# Side-chain swaps in a nanobody modelled against THEM4

The starting design is a nanobody (VHH) that sits against acyl-coenzyme A thioesterase THEM4, with CDR2 along the target's N-terminal strand and CDR3 against neighbouring helices. All structures are computed, and every statement about binding rests on a prediction for the interface, not on a measurement. Residues are numbered sequentially along each chain, not by an antibody scheme.

Target: MTAEFTVKPAHQGAPGLAHGGVLATALDETLGSLNWLLRTIAVTGRLETDFVRPVPVDTVLHLDARITAVHGRKIYSTATGRIGGPEGPVAVRADALFIEVKVDHFIENGRPAEIQAAMADPDQVKRARAFEVNP

Starting design: QVQLQESGGGLVQAGGSLRLSCAASGRPGNATRAAWFRQTPGKEREFVAAILYIIWTTLYADSVKGRLTISRGNAKNTVSLQMNVLKPDDTAVYYCAAIPNRVLAERDYWGQGTQVTVSS

The two are predicted to dock like this:
């Protein structure tokens, strides 16, 4: 799976540069999207991020993300982010561990009324499997 | 209740372009993601593209990399898919989805679909 994260001025930490925490958020969302596209409910157990090069504001970060291993409820994933085009220099890397959980995890630890309202909607078309591993 | 309606499908020659649109009605404000999927007869729905509204991130399947662009539409509560350099293999029914969060997959909202046919 590929992704494009556009760095806006609101994303800066140091002047003119993307905030490291914002880059980590984009990586976590990109990697986590592999799980829900595979119909897997999972939460981030660990996110390891290497900041290799500065990412300027108004830059498009080109991400490639894949699942590397699945072991029981553990899902391991990796991403590489490039600047200066999709074949440009590496600016960030991430490795992630996701843990498969059941929806009850969010009922016990989240806001139950909002979860129950979302689950009660009768008009949902059942989600089909969207793709094989690594779309 | 959220209702989704796709539009902009049709017949186009290979190398041509189409712009699909998806309009949401009801209570779509909880959706943090919108996506396009496609389906050919006898196959499962295939992921095409998604937009993550909060983090300004777009996602693409490898098969459409560099040819398709997902974006917010011009009208309120719309999402668009700009499709360029179309190939016969892009022929499918295209569905939009509104995805409130990544943990409640059974709660995804789907449109009825729009046919895209690419002729050689």
């Amino acid at each position: 799976m590929t992704a494009e994260f556009t760095v806006k001025p609101a994303h800066q930490g140091a002047p003119g540069l993307a905030h490291g925490g914002v880059l980590a958020t984009a990586l976590d969302e990109t990697l986590g999207s592999l799980n829900w596209l595979l119909r897997t409910i999972a939460v981030t157990g660990r996110l390891e991020t290497d900041f290799v090069r500065p990412v300027p504001v108004d830059t498009v970060l080109h991400l490639d993300a894949r699942i590397t291993a699945v072991h029981g409820r553990k899902i391991y994933s990796t991403a590489t982010g490039r600047i200066g085009g999709p074949e440009g220099p590496v600016a960030v890397r991430a490795d992630a561990l996701f843990i498969e959980v059941k929806v009850d995890h969010f009922i016990e630890n989240g806001r139950p009324a909002e979860i129950q309202a979302a689950m009660a909607d009768p008009d949902q078309v059942k989600r089909a499997r969207a793709f094989e591993v690594n779309p | 209740q959220v209702q989704l309606q796709e539009s902009g499908g049709g017949l186009v020659q290979a190398g041509g372009s189409l712009r699909l649109s998806c309009a949401a009605s009801g209570r779509p404000g909880n959706a943090t993601r919108a996506a396009w999927f496609r389906q050919t007869p006898g196959k499962e729905r295939e992921f095409v593209a998604a937009i993550l509204y909060i983090i300004w991130t777009t996602l693409y399947a490898d098969s459409v990399k560099g040819r398709l662009t997902i974006s917010r539409g011009n009208a309120k509560n719309t999402v668009s898919l700009q499709m360029n350099v179309l190939k016969p293999d892009d022929t499918a029914v295209y569905y939009c989805a509104a995805i409130p969060n990544r943990v409640l997959a059974e709660r995804d909202y789907w449109g009825q679909g729009t046919q895209v046919t690419v002729s050689s």

Binder T58 and Y60 form backbone hydrogen bonds with target E4 and T2, while binder I55 rests on target F5, A26 and E29. Binder R33 and R102 both form salt bridges with target E29, and framework residues F37 and F47 cover target L37. Each trial alters the working design, which is initially this sequence.

Trial 1. R107K leaves computed binding about the same and is not kept. This CDR3 arginine lies against target Q124, whereas the lysine lies against D121. The positive charge is conserved, and one contact seems to substitute for the other.

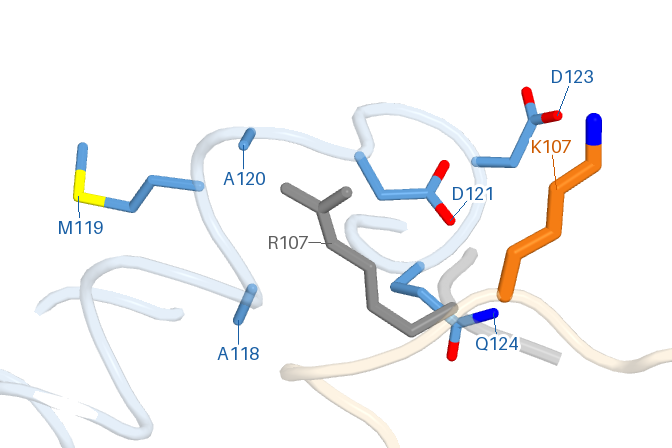
R107K near target D121 and Q124, with the old side chain gray, the new one orange and target residues blue. The close-ups each come from a single predicted structure, whose polar contacts are dashed; a bond that most other predictions lack is treated as absent in the text.

Trial 2. I55F/L59Y underperforms in silico and is dropped. In CDR2, I55 touches target F5, A26 and E29, and L59 touches target M1 and A3. With aromatic rings at both positions, the binder cannot be placed reliably. Crowding is plausible, but neither swap can be singled out.

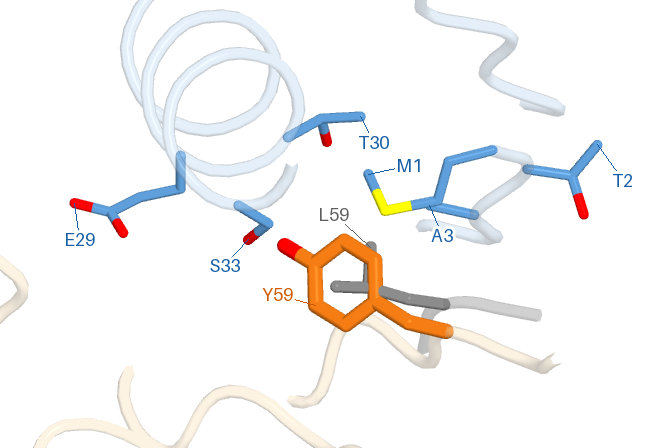
L59Y near target M1, A3 and T30.

Trial 3. R107E/Y109L is predicted to be tolerated, without gain, and the working design stands. The pose shifts, and binder position 107 moves from target Q124 to R127. Its CDR3 neighbour 109 makes no lasting contact as either residue. Tolerance of a charge reversal suggests that position 107 need not be positive.

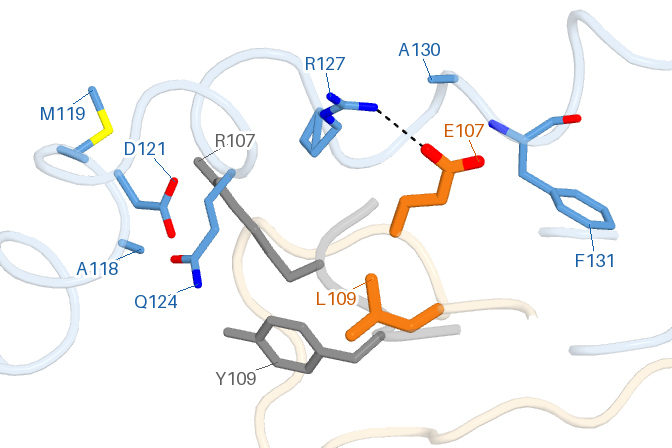
R107E/Y109L near target D121, Q124 and R127.

Trial 4. T58Y/I99W has little effect on predicted affinity and is set aside. Binder Y58 keeps the main-chain pairing with target E4 but lacks the threonine's side-chain hydrogen bond. In CDR3, W99 gives up the isoleucine's contact with target W36. As the pose moves, binder R102 loses its bridge to target E29, and binder V103 leaves target F106. The contacts do not explain why these losses cost so little.

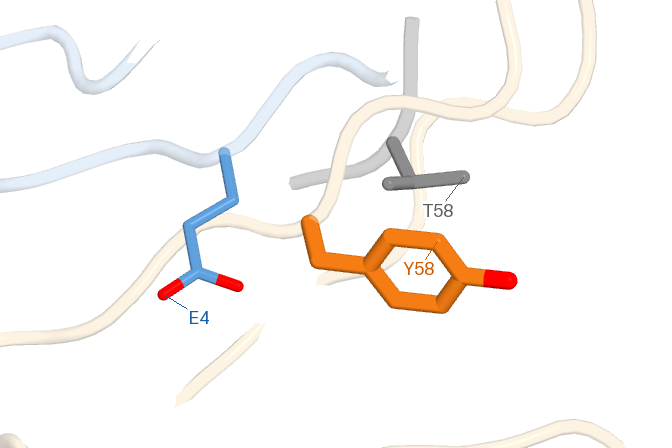
T58Y beside target E4.

Trial 5. With L59I, computed binding holds steady, and leucine is retained. Despite a shift in pose, the isoleucine covers target M1 and A3 as the leucine does. This patch appears to accept either aliphatic shape.

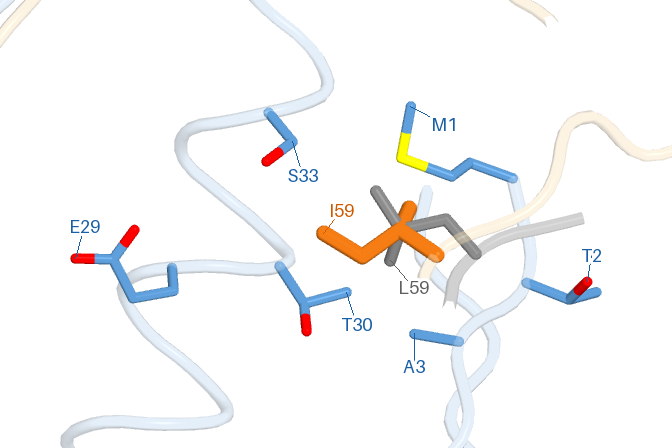
L59I near target M1, T2 and A3.

Trial 6. L52F/L59E is expected to reduce affinity and is discarded. Binder L52, in CDR2, lies against target E29, and binder L59 against target M1 and A3. No dependable pose emerges after the swaps. Extra bulk at 52 or a charge facing nonpolar side chains at 59 could each be responsible.

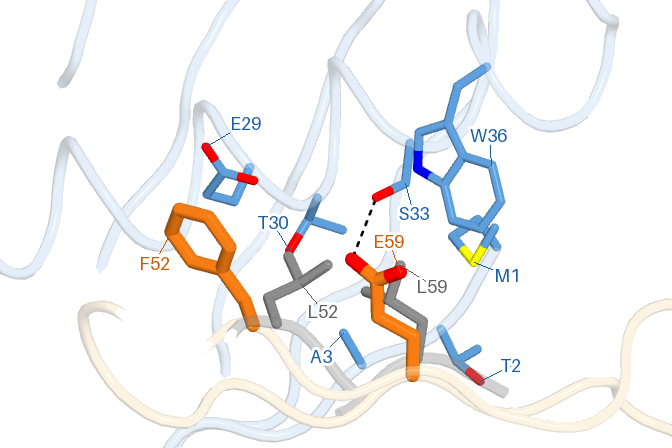
L52F/L59E near target M1, A3, E29 and S33.

Trial 7. I55L outperforms in silico by a wide margin and becomes the working design. The leucine keeps target F5, A26 and E29 and also reaches V22 and T25. Branching one carbon further from the backbone probably lets it settle better between strand and helix. The binder repositions, bringing its A50 onto target W36 and its D62 away from the like-charged target D64. The predicted gain comes even though binder R33 loses its bridge to target E29 and binder R102 its hydrogen bond to the target D28 backbone.

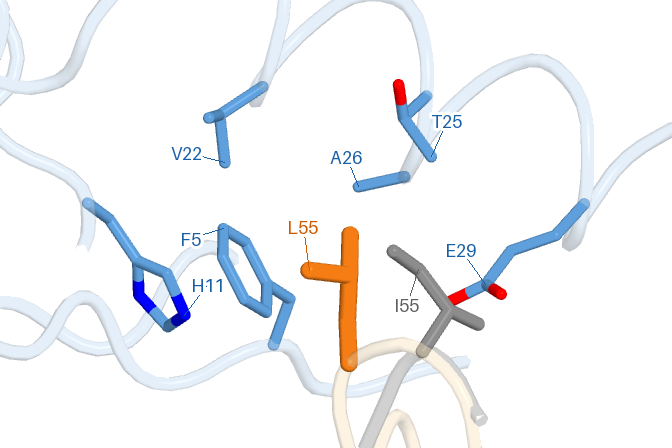
I55L among target F5, V22, T25, A26 and E29.

Trial 8. Computed binding goes down sharply with L52F/L55F, which is not adopted. Binder F52 still meets target E29, but F55 loses target V22 and A26 while holding F5, T25 and E29. In the altered pose, binder R33 regains its bridge to target E29 and binder W56 touches target K8. The rings may fit poorly against the helix, though their effects are not separated here.

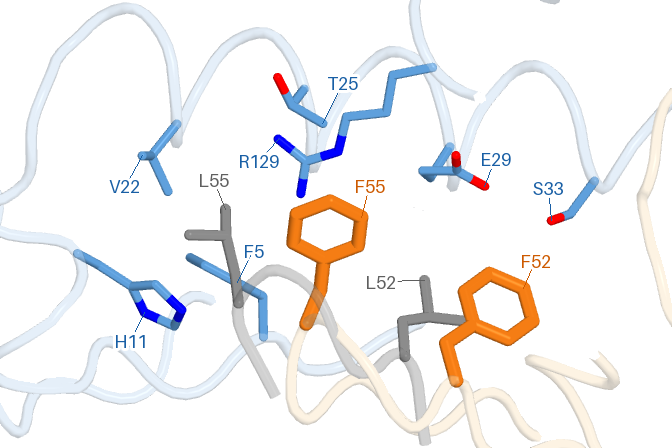
L52F/L55F near target F5, V22, T25 and E29.

Trial 9. L52I/A105R is predicted to be severely damaging and is rejected. Binder I52 stays on target E29, and CDR3 position 105 has no persistent partner before or after. The larger changes lie elsewhere: binder L55 slips off target F5 and V22, and binder A50 off target W36. Contacts of the starting design return, linking binder R33 to target E29 and binder W56 to target T6 and K8.

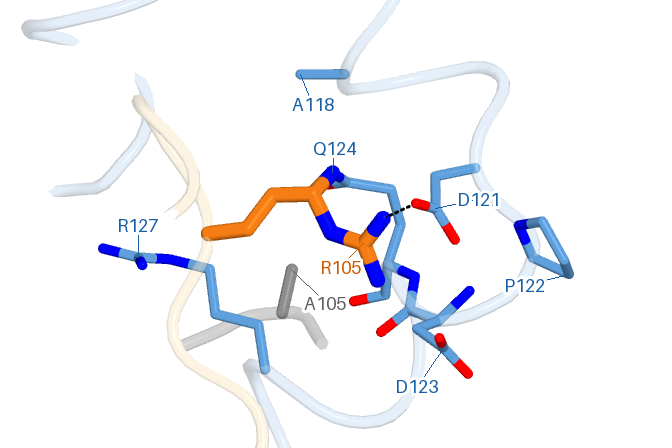
A105R near target D121, Q124 and R127, with the old binder laid onto the new pose.

Trial 10. L52I alone is expected to reduce affinity greatly, so leucine stays. The contact with target E29 survives, but the pose changes and binder L55 loses target F5, V22 and A26. The same R33 and W56 contacts reappear on the binder. This swap could therefore account for trial 9, and the shape of residue 52 seems to govern how L55 is seated.

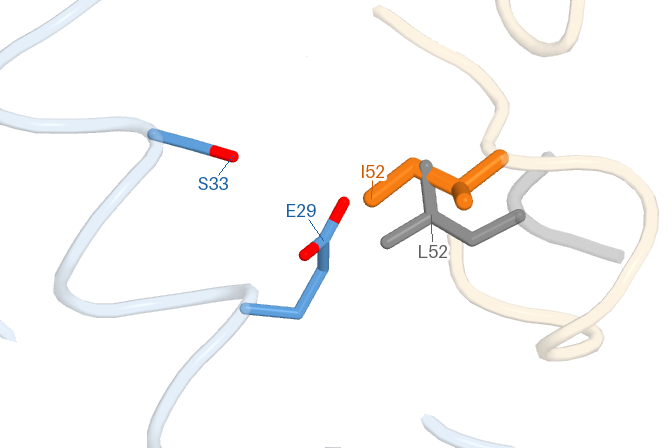
L52I beside target E29 and S33.

Trial 11. V103Y/E106L is expected to enhance affinity, and both CDR3 swaps enter the working design. Binder Y103 contacts target F106, as the valine does, but offers a broader aromatic surface. Binder E106 only grazes target A118, whereas L106 settles against A118 and Q124, plausibly because a nonpolar side chain is easier to bury there. The pose adjusts: binder R33 and Y109 gain hydrogen bonds to target S33 and D121, respectively, and binder R102 meets target W36. The credit belongs to the pair.

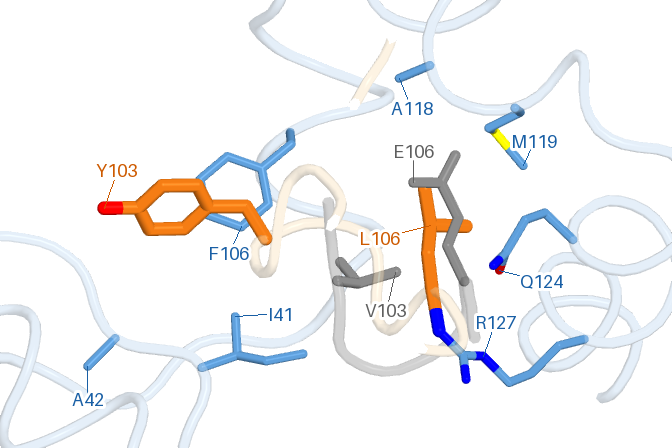
V103Y/E106L near target F106, A118 and Q124, with the old binder laid onto the new pose.

Trial 12. L55F underperforms heavily in silico and is not carried forward. The ring keeps the leucine's partners, target F5, V22, T25 and A26, and adds H11. Binder R102 gains a bridge to target E29, while binder R107 leaves target R127. These contacts do not account for so large a drop. A ring too bulky for the site would fit this result as well as trials 2 and 8.

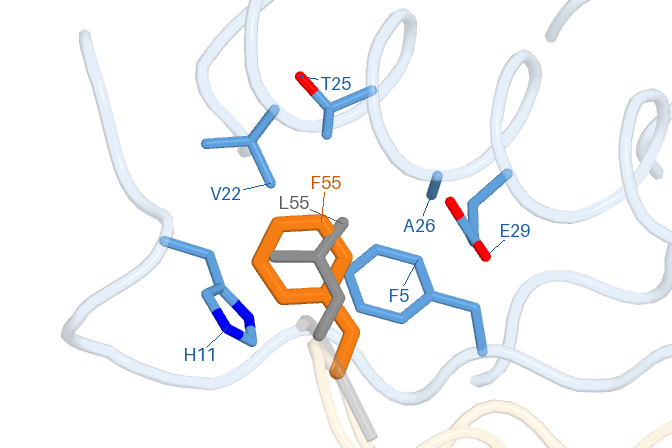
L55F among target F5, H11, V22, T25 and A26.

Trial 13. N30G is predicted to be neutral, and the working design is unchanged. This CDR1 asparagine only brushes target A117 and A118, and the glycine makes no sustained contact. The side chain apparently contributes little.

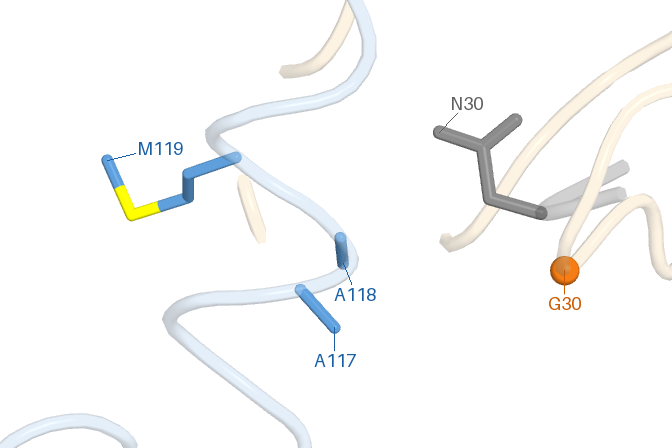
N30G near target A117, A118 and M119.

Trial 14. For T32H/L52I, computed binding goes down steeply, and the pair is dropped. CDR1 position 32 has no stable partner as either residue, and binder I52 remains on target E29. The pose moves, taking binder R33 off target S33 and W36, and binder F47 off W36. Binder F37 and F47 pick up target L37 and P135, but binder E46 approaches the like-charged target E132. Given trial 10, L52I is the likelier cause.

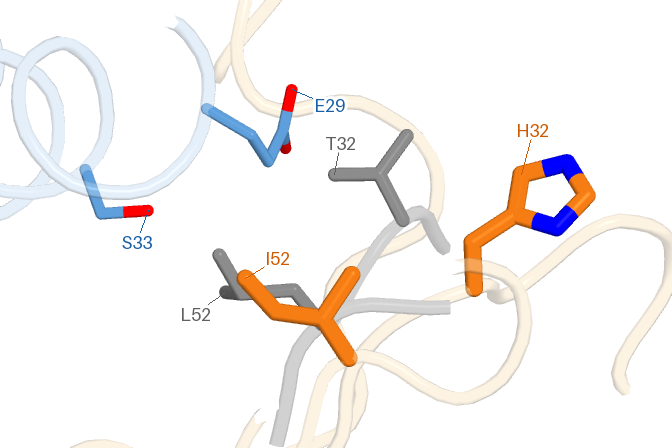
T32H/L52I with target E29 and S33.

Trial 15. T58L/N101I is predicted to be damaging and is not retained. Binder L58 keeps the backbone pairing with target E4 but has no hydroxyl for the additional hydrogen bond. CDR3 position 101 goes from no regular contact to a faint one with target A118. In the shifted pose, binder F47 gains target M1, but binder R102, L106 and Y109 lose target W36, A118 and D121, respectively. Since the hydroxyl's bond is lost without penalty in trial 4, the disturbed CDR3 may matter more.

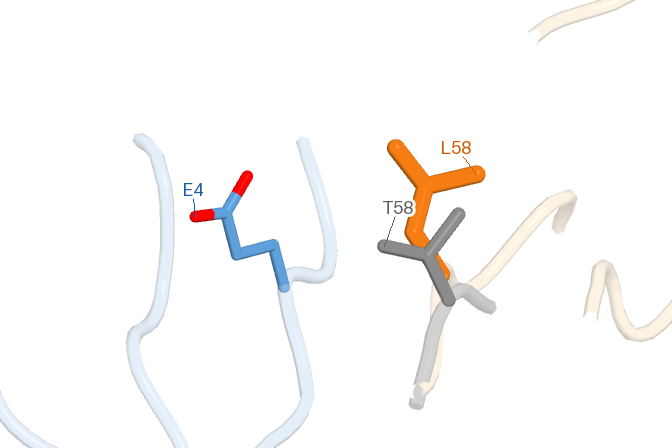
T58L beside target E4.

Trial 16. W56D/A105E is predicted to be tolerated but brings no advantage, so it is left out. Binder W56 has no consistent partner in the working design, while D56 forms a salt bridge with target K8. Binder E105 rests on target I41 and V103, which the alanine scarcely reaches. The cost of stripping water from the new charges may offset these contacts.

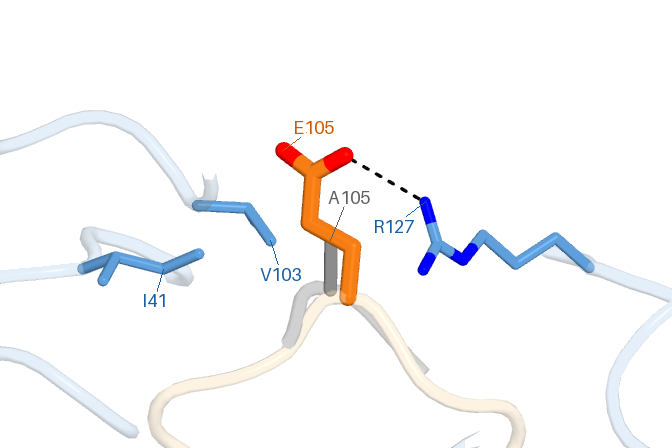
A105E near target I41, V103 and R127.

The best design overall carries I55L/V103Y/E106L, from trials 7 and 11. It far outperforms the starting design in silico, and its interface is modelled with confidence.

Final design: QVQLQESGGGLVQAGGSLRLSCAASGRPGNATRAAWFRQTPGKEREFVAAILYILWTTLYADSVKGRLTISRGNAKNTVSLQMNVLKPDDTAVYYCAAIPNRYLALRDYWGQGTQVTVSS

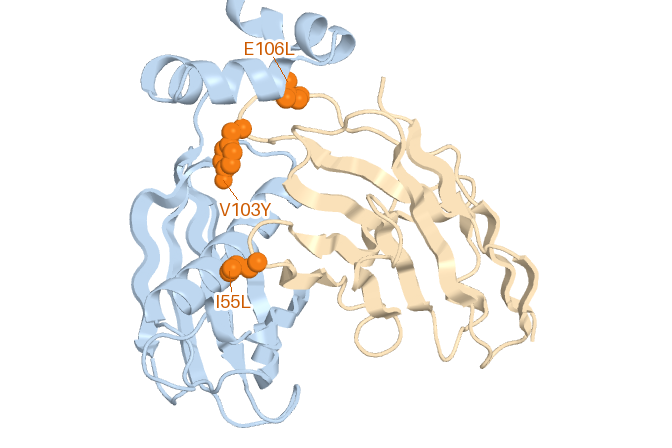
The final complex, with the target pale blue, the binder pale orange and side chains that differ from the start as orange spheres.

Against this target, the predictions favor a closely fitted CDR2. Leucine at binder 55 fills the site formed by target F5, V22, T25 and A26, and leucine at 52, against target E29, appears to keep it seated. Binder 58 and 60 pair with the target strand through their backbones, and an aliphatic residue at 59 covers target M1 and A3. Binder R33, F37, F47, A50, I99 and R102 gather around target W36. In CDR3, the favored combination is tyrosine at 103, on target F106, with leucine at 106, on target A118 and Q124. Binder positions 30, 56 and 107 appear permissive.

The predictions argue most clearly against isoleucine at 52 and phenylalanine at 55. Phenylalanine at 52, tyrosine or glutamate at 59, and T58L/N101I are also suspect, though seen only in combination. Added salt bridges to target E29 or K8 accompany no predicted gain, so side-chain shape looks more important here than charge pairing.